A binder for this site, on a thioesterase domain-containing protein from leotiomyceta, had to cover small hydrophobic patches set among charged side chains. The patches lay along a helical face and on a neighboring stretch bearing leucine, proline and tryptophan, so reaching them meant coming close to both acids and bases. All the structures and effects described here are a structural model's predictions, likely but never verified by measurement.

Target sequence: MSEPQDRARIKAVAAVQSIFDRYRILASKRPKHHVDFDRHVMEEIKLIDAGPEGSVTFELLIDEKYSNLNDVMHGGAAGVIFDMSTTTALGPLQKPGYWLFLGGVTRSLNISYLRAVPIGTTVRLRSWVVQHGRTMAMIRGEMTSLDGKIVYCTAEHHKVNIPMKPEHTGARLPWDDEMEKEAKEQAERTSAAKL

Starting minibinder, 82 residues: MSIEELKKKLAKKVEKIFGKEGIDELSEEEIREKAKKLRKEIKDPEERQIAYGLLSKKSPKPLERVIKAGMRIEKEEKKRKK

Co-folded model of the target and the binder:
Amino acid sequence: MSEPQDRARIKAVAAVQSIFDRYRILASKRPKHHVDFDRHVMEEIKLIDAGPEGSVTFELLIDEKYSNLNDVMHGGAAGVIFDMSTTTALGPLQKPGYWLFLGGVTRSLNISYLRAVPIGTTVRLRSWVVQHGRTMAMIRGEMTSLDGKIVYCTAEHHKVNIPMKPEHTGARLPWDDEMEKEAKEQAERTSAAKL
Amino acid sequence: MSIEELKKKLAKKVEKIFGKEGIDELSEEEIREKAKKLRKEIKDPEERQIAYGLLSKKSPKPLERVIKAGMRIEKEEKKRKK
């Protein structure tokens, strides 16, 4: 067995991966003419790593579908990218009733544009949860060159937790069973502690 | 082992079972057989979740069917042990 830290990291990566797998299943059931605004991001982004504390790292090629008239990434594209990339940092924190799937709704998303991203650039996206609770979460994100030396944009995302929509629960994953099993075992331990 | 190394290891197992090319047309029998092999080759549930992600990129159409078949196989295995 790997060290406990390796296991926690693998579990965090699996939690984030479950979000993408559920998305793909649900998207496949939409009418063929329906194209989600974030479809290209969700299909092309590469999950590199995640942490149990609520962090995630992606890589993404900024191709022509993100372009403005001047062959650099559109500011609005950054909004769609960060909306998804920061939200998924909550993935490792998922439990019943707590930031499930696409993690609530946006209250605010603030983006600082520091340097233009030329089309053809592969960027690193790092996101980390700064604060989370039952109702609110605050997540920060950054878009950088792969070596982290150039910072293109930063983001601050405030979210409100809401229940997972009933129509999304139909895309059942093995991860859901594991999450619910852990929650049940925790509840049983609490009851066994005598009250 | 790093996450990158783990993903490379899992990718080889997925290729062994599903091939290098995307496979979109599988019978119910083929789906079940591949789901069974996947469970045999990758016993850890978290690693299987990551492996489904690798499968989704190459063979997105059968993804849900493979997952559902694996969940049925798991329930059948639990009944035999019980």

Each variant was made from the best design so far, called the parent, and every mutation was in the binder.

With K57→Y swapped in, the binder ended up predicted to bind much like the parent. The lysine, in helix 3, had only grazed target R24, E43 and I45. The tyrosine lay against R24 and hydrogen-bonded to the backbone of I45, but these contacts brought no clear advantage, and the lysine stayed.

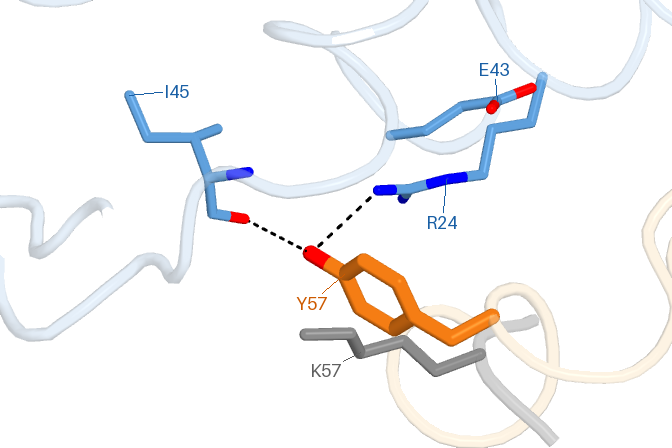
K57→Y with target R24, E43 and I45, showing the old side chain in gray, the new one in orange and the target's residues in blue. Dashes in these pictures mark polar contacts in a single prediction; the description keeps to bonds found in a majority of the models.

For predicted binding, I3→Y was severely detrimental. The isoleucine in helix 1 had nestled against target R9, I10 and V13, whereas the tyrosine variant could not be placed reliably on the target. A large ring with a polar tip was probably a poor match for this largely aliphatic patch, and the mutation was dropped.

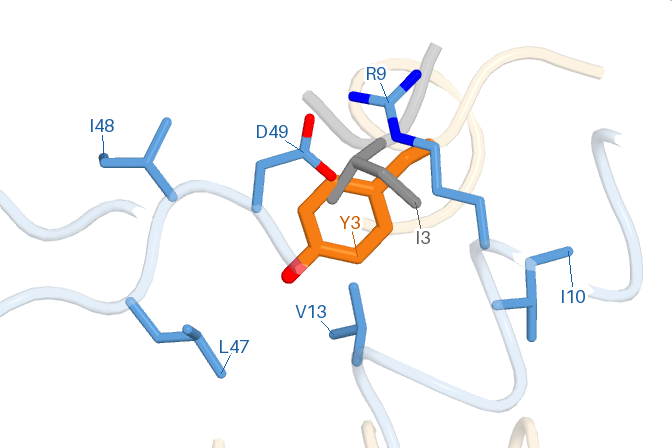
I3→Y with target R9, I10, V13 and L47 to D49.

The pair E46→A and Q49→E was worth a look, because it improved modelled binding. In helix 3, E46 had rested against target K11 and A14 with its carboxylate near target E182. Alanine removed that likely repulsion and fitted against target I10, K11 and W175. At position 49, glutamate kept the glutamine's contacts with target A14, S18 and W175, but replaced a hydrogen bond to target D21 with a close approach of like charges. Binder Y52 also lost touch with target P174. The alanine looked the more helpful change, though this variant could not separate the two. Both went into the new parent.

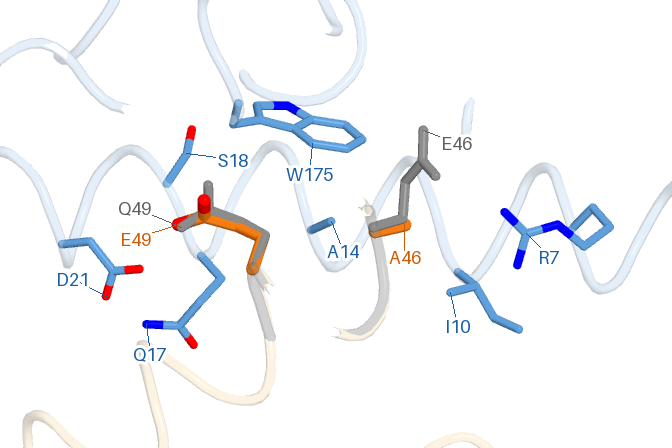
E46→A and Q49→E with target residues including I10, A14, S18, D21 and W175.

Swapping in E47→V left a design predicted to be a far weaker binder. The glutamate in helix 3 had just brushed target R7 and I10; valine brushed only I10, and binder A46 lost its hold on that residue. Valine's low helix propensity or the loss of a negative charge near R7 may have mattered, but such faint contacts did not explain so large a drop. E47 was retained.

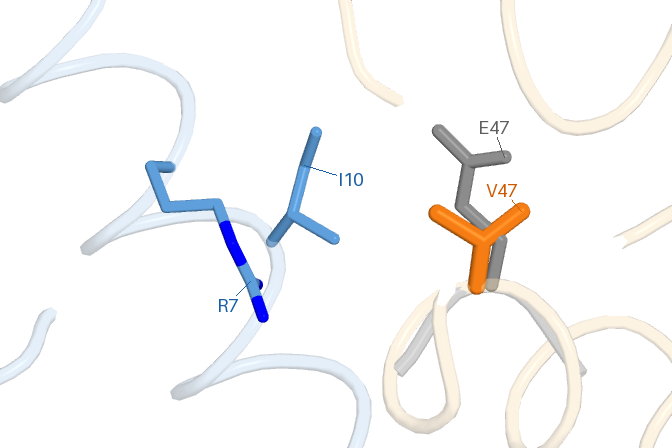
E47→V with target R7 and I10.

For computed binding, M71→R was roughly neutral. The methionine in helix 4 had covered target L173 and P174. Arginine instead lay along target R172, despite their shared charge, and formed a salt bridge with target D177. Elsewhere, binder E49 and S56 gained hydrogen bonds to the target's W175 backbone and D21, respectively, and binder Y52 returned to P174. Gains and losses apparently cancelled, so the parent stood.

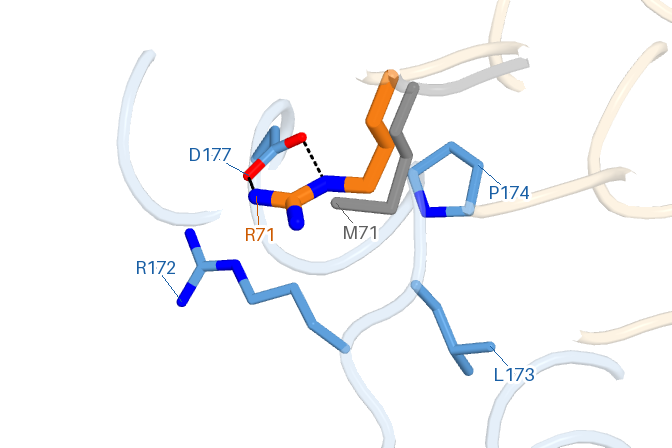
M71→R with target R172, L173, P174 and D177.

G53→H with S56→W deserved a look, because it greatly impaired predicted binding. The glycine in helix 3 had made only glancing contact with target Q17, D21 and R24, while histidine pressed against Q17 and hydrogen-bonded to both Q17 and D21. Tryptophan gave up the serine's hydrogen bond to R24 and scarcely reached that residue. The helix may have had too little room for the added bulk, though neither mutation could be blamed alone. Both were discarded.

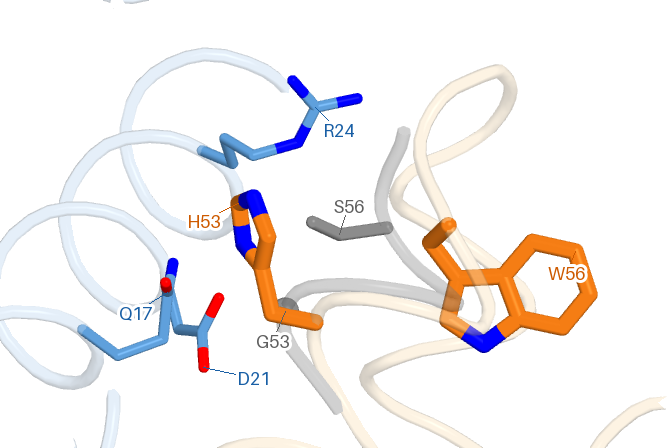
G53→H and S56→W with target Q17, D21 and R24.

With K7→R in place, the binder was expected to bind about as well as the parent. The lysine in helix 1 had hydrogen-bonded to the backbone of target L47, in a strand. Arginine reached the backbone of target I48 as well, and binder P60 settled against target R24 and S28. Either basic side chain seemed an adequate donor, and K7 remained.

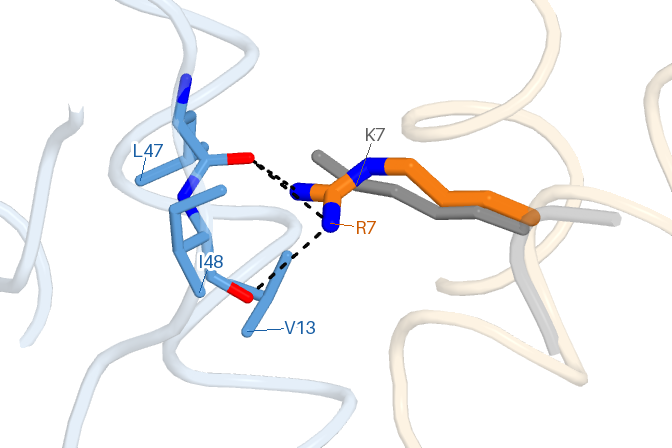
K7→R with target V13, L47 and I48.

For modelled binding, I3→F together with L63→P was strongly detrimental. Phenylalanine kept the contacts with target R9 and V13 but traded I10 for I48. In helix 4, the leucine had lightly touched target D21 and I25; proline made no lasting contact, although binder P62 moved against I25. The ring may have fitted poorly, or the proline, which lacks a backbone NH, may have distorted its helix. Neither was carried forward.

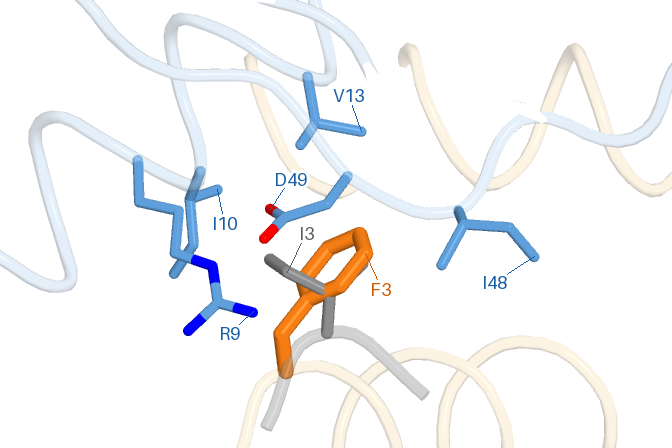
I3→F with target R9, I10, V13, I48 and D49.

I3→M with E49→A merited a look, because it impaired computed binding. Methionine preserved the isoleucine's contacts with target R9, I10 and V13. Alanine at 49 relieved the like-charge approach to target D21, but held only target A14, losing S18 and W175. That lost packing was a plausible cause, even with binder I67 gaining target L173, although the more flexible methionine could also have carried a cost. The parent was kept.

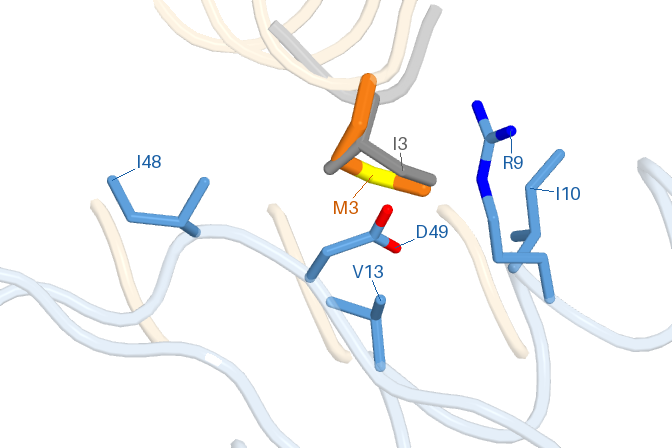
I3→M with target R9, I10, V13, I48 and D49.

Swapping in I50→K and M71→Q gave a far weaker binder in the prediction. I50, in helix 3, had covered target V13 and A14, and M71 had covered target L173 and P174. The variant had no trustworthy bound arrangement from which to read new contacts. Making both hydrophobic positions polar, and perhaps burying a lysine's charge, was the likely trouble. Both mutations were dropped.

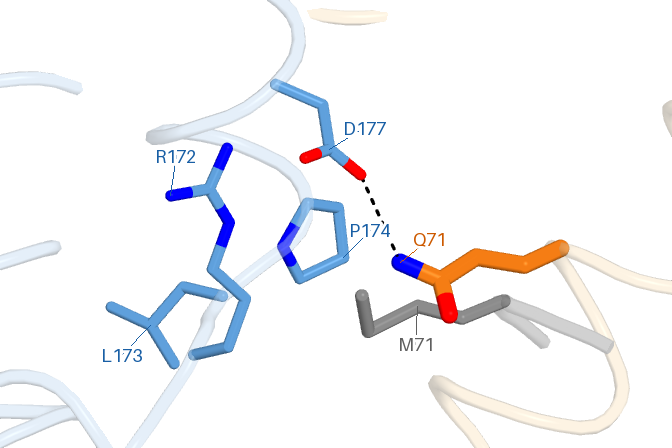
M71→Q with target R172, L173, P174 and D177.

For predicted binding, G53→S was detrimental. Serine sat against target Q17, which glycine had hardly touched, while binder S56 gained a backbone hydrogen bond with target R24 and binder P60 met target R24 and S28. The added contacts did not account for the loss. Taken with the histidine variant, the result suggested that helix 3 sat best with no side chain here, and glycine stayed.

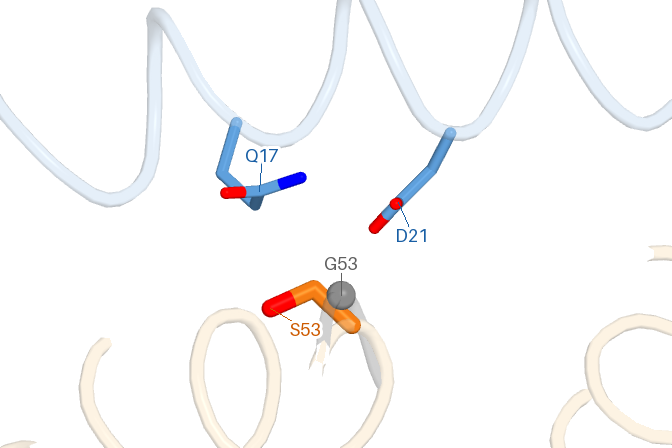
G53→S with target Q17 and D21.

I67→M was worth a look, because it improved computed binding. In the parent, this helix 4 isoleucine had reached only target P174. Methionine spanned target D21, L173 and P174, and binder Y52 regained P174 too. The longer, unbranched chain probably filled the space between the target's helical face and the neighboring stretch more fully. This variant became the parent.

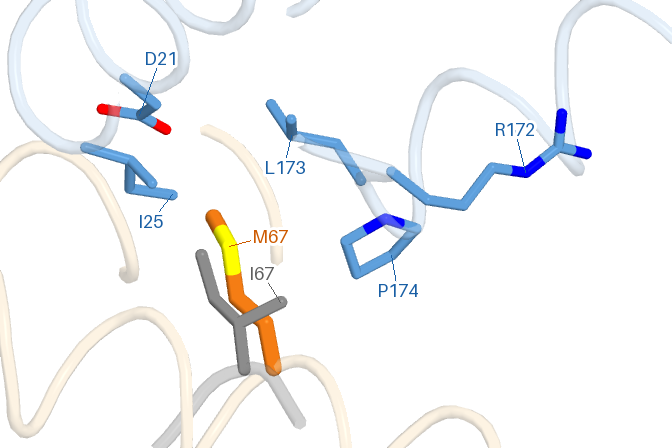
I67→M with target D21, I25, R172, L173 and P174.

With A46→E swapped in, the design ended up a weaker binder in the model. The restored glutamate lay against target K11 and A14, giving up alanine's contacts with target I10 and W175. Binder K57 gained a hydrogen bond to the backbone of target E43 and a salt bridge with target E44, evidently without compensating. This reversion isolated position 46 and supported a benefit from the alanine itself, presumably through a closer nonpolar fit. A46 was kept.

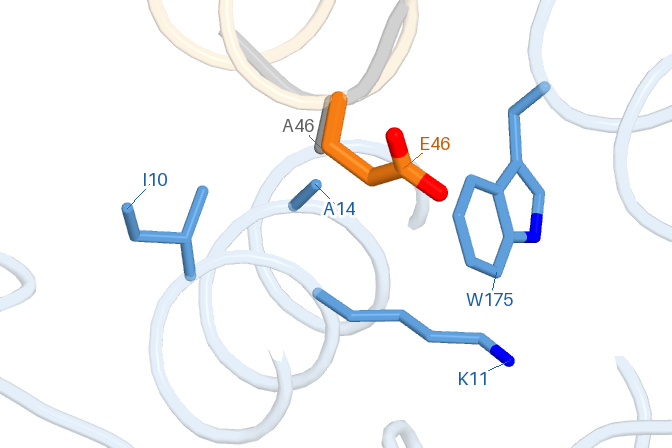
A46→E with target I10, K11, A14 and W175.

For expected binding, I23→L with E64→D was about neutral. Binder position 23, in a loop, made no persistent target contact with either side chain. In helix 4, the shorter aspartate preserved the glutamate's packing against target I25 and its salt bridge with target K29. Binder S56 met target D21 and binder K57 paired with target E44, while binder K68 drew near the like charge of K29. With no clear net gain, the parent stood.

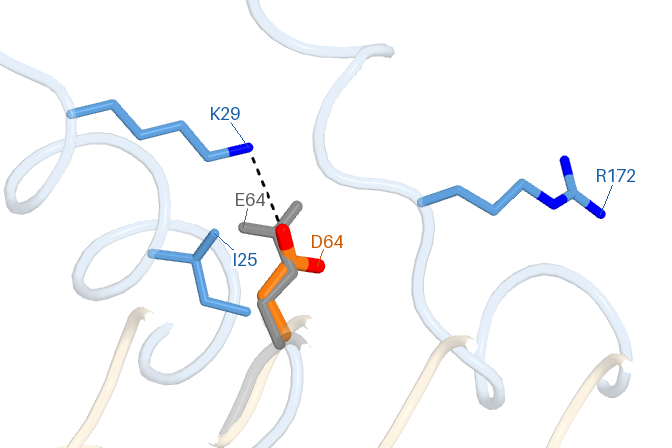
E64→D with target I25, K29 and R172.

M71→K deserved a look, because it impaired predicted binding. In this parent, methionine had lain across target R172, L173 and P174. Lysine lost that packing, formed a salt bridge with target D177 and brought its charge near R172; binder I3 also slipped off target I10. Arginine had made the same salt bridge in the earlier parent but had also packed against R172, which may be why it was tolerated. M71 was retained.

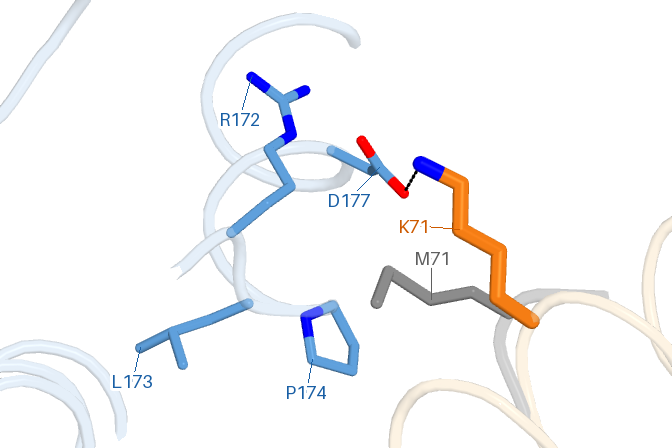
M71→K with target R172, L173, P174 and D177.

The best design overall carried E46→A, Q49→E and I67→M. It was predicted to bind far better than the starting design, and its interface was modelled with confidence.

Final sequence: MSIEELKKKLAKKVEKIFGKEGIDELSEEEIREKAKKLRKEIKDPAEREIAYGLLSKKSPKPLERVMKAGMRIEKEEKKRKK

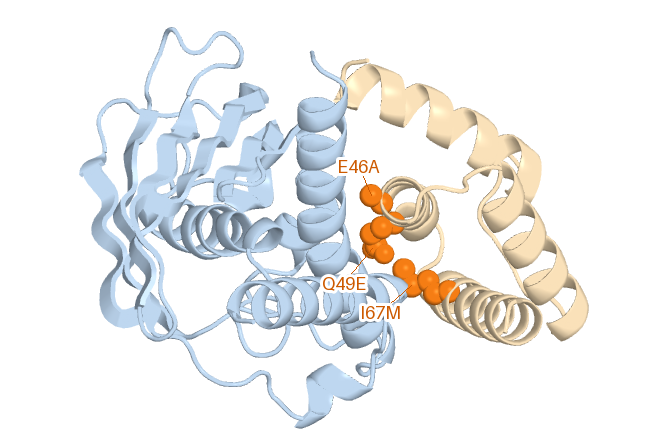
The whole final complex, with the target in pale blue, the binder in pale orange and the side chains that differ from the start as orange spheres.

Along the target's helical face, the predictions favored aliphatic binder side chains: I3 against target R9, I10 and V13, I50 against V13 and A14, and a small alanine at 46 beside I10 and W175. They favored glycine at binder position 53 and, less certainly, a side chain at 49 long enough to reach target S18 and W175, though glutamate was never shown to beat glutamine. Over target L173 and P174, they favored methionine at binder positions 67 and 71, with arginine tolerated at 71.

Around this core, the favored design kept polar contacts: a basic residue at binder position 7 for the target's strand backbone, binder S56 for target R24, and an acid at 64 for target K29. The predictions argued against tyrosine at binder position 3, glutamate at 46, valine at 47, serine at 53 and lysine at 71. Phenylalanine at 3, lysine at 50, bulk at 53 and 56, proline at 63 and glutamine at 71 were suspect only from paired mutations. Overall, close nonpolar packing was favored, while extra hydrogen bonds and salt bridges were not enough to improve predicted binding.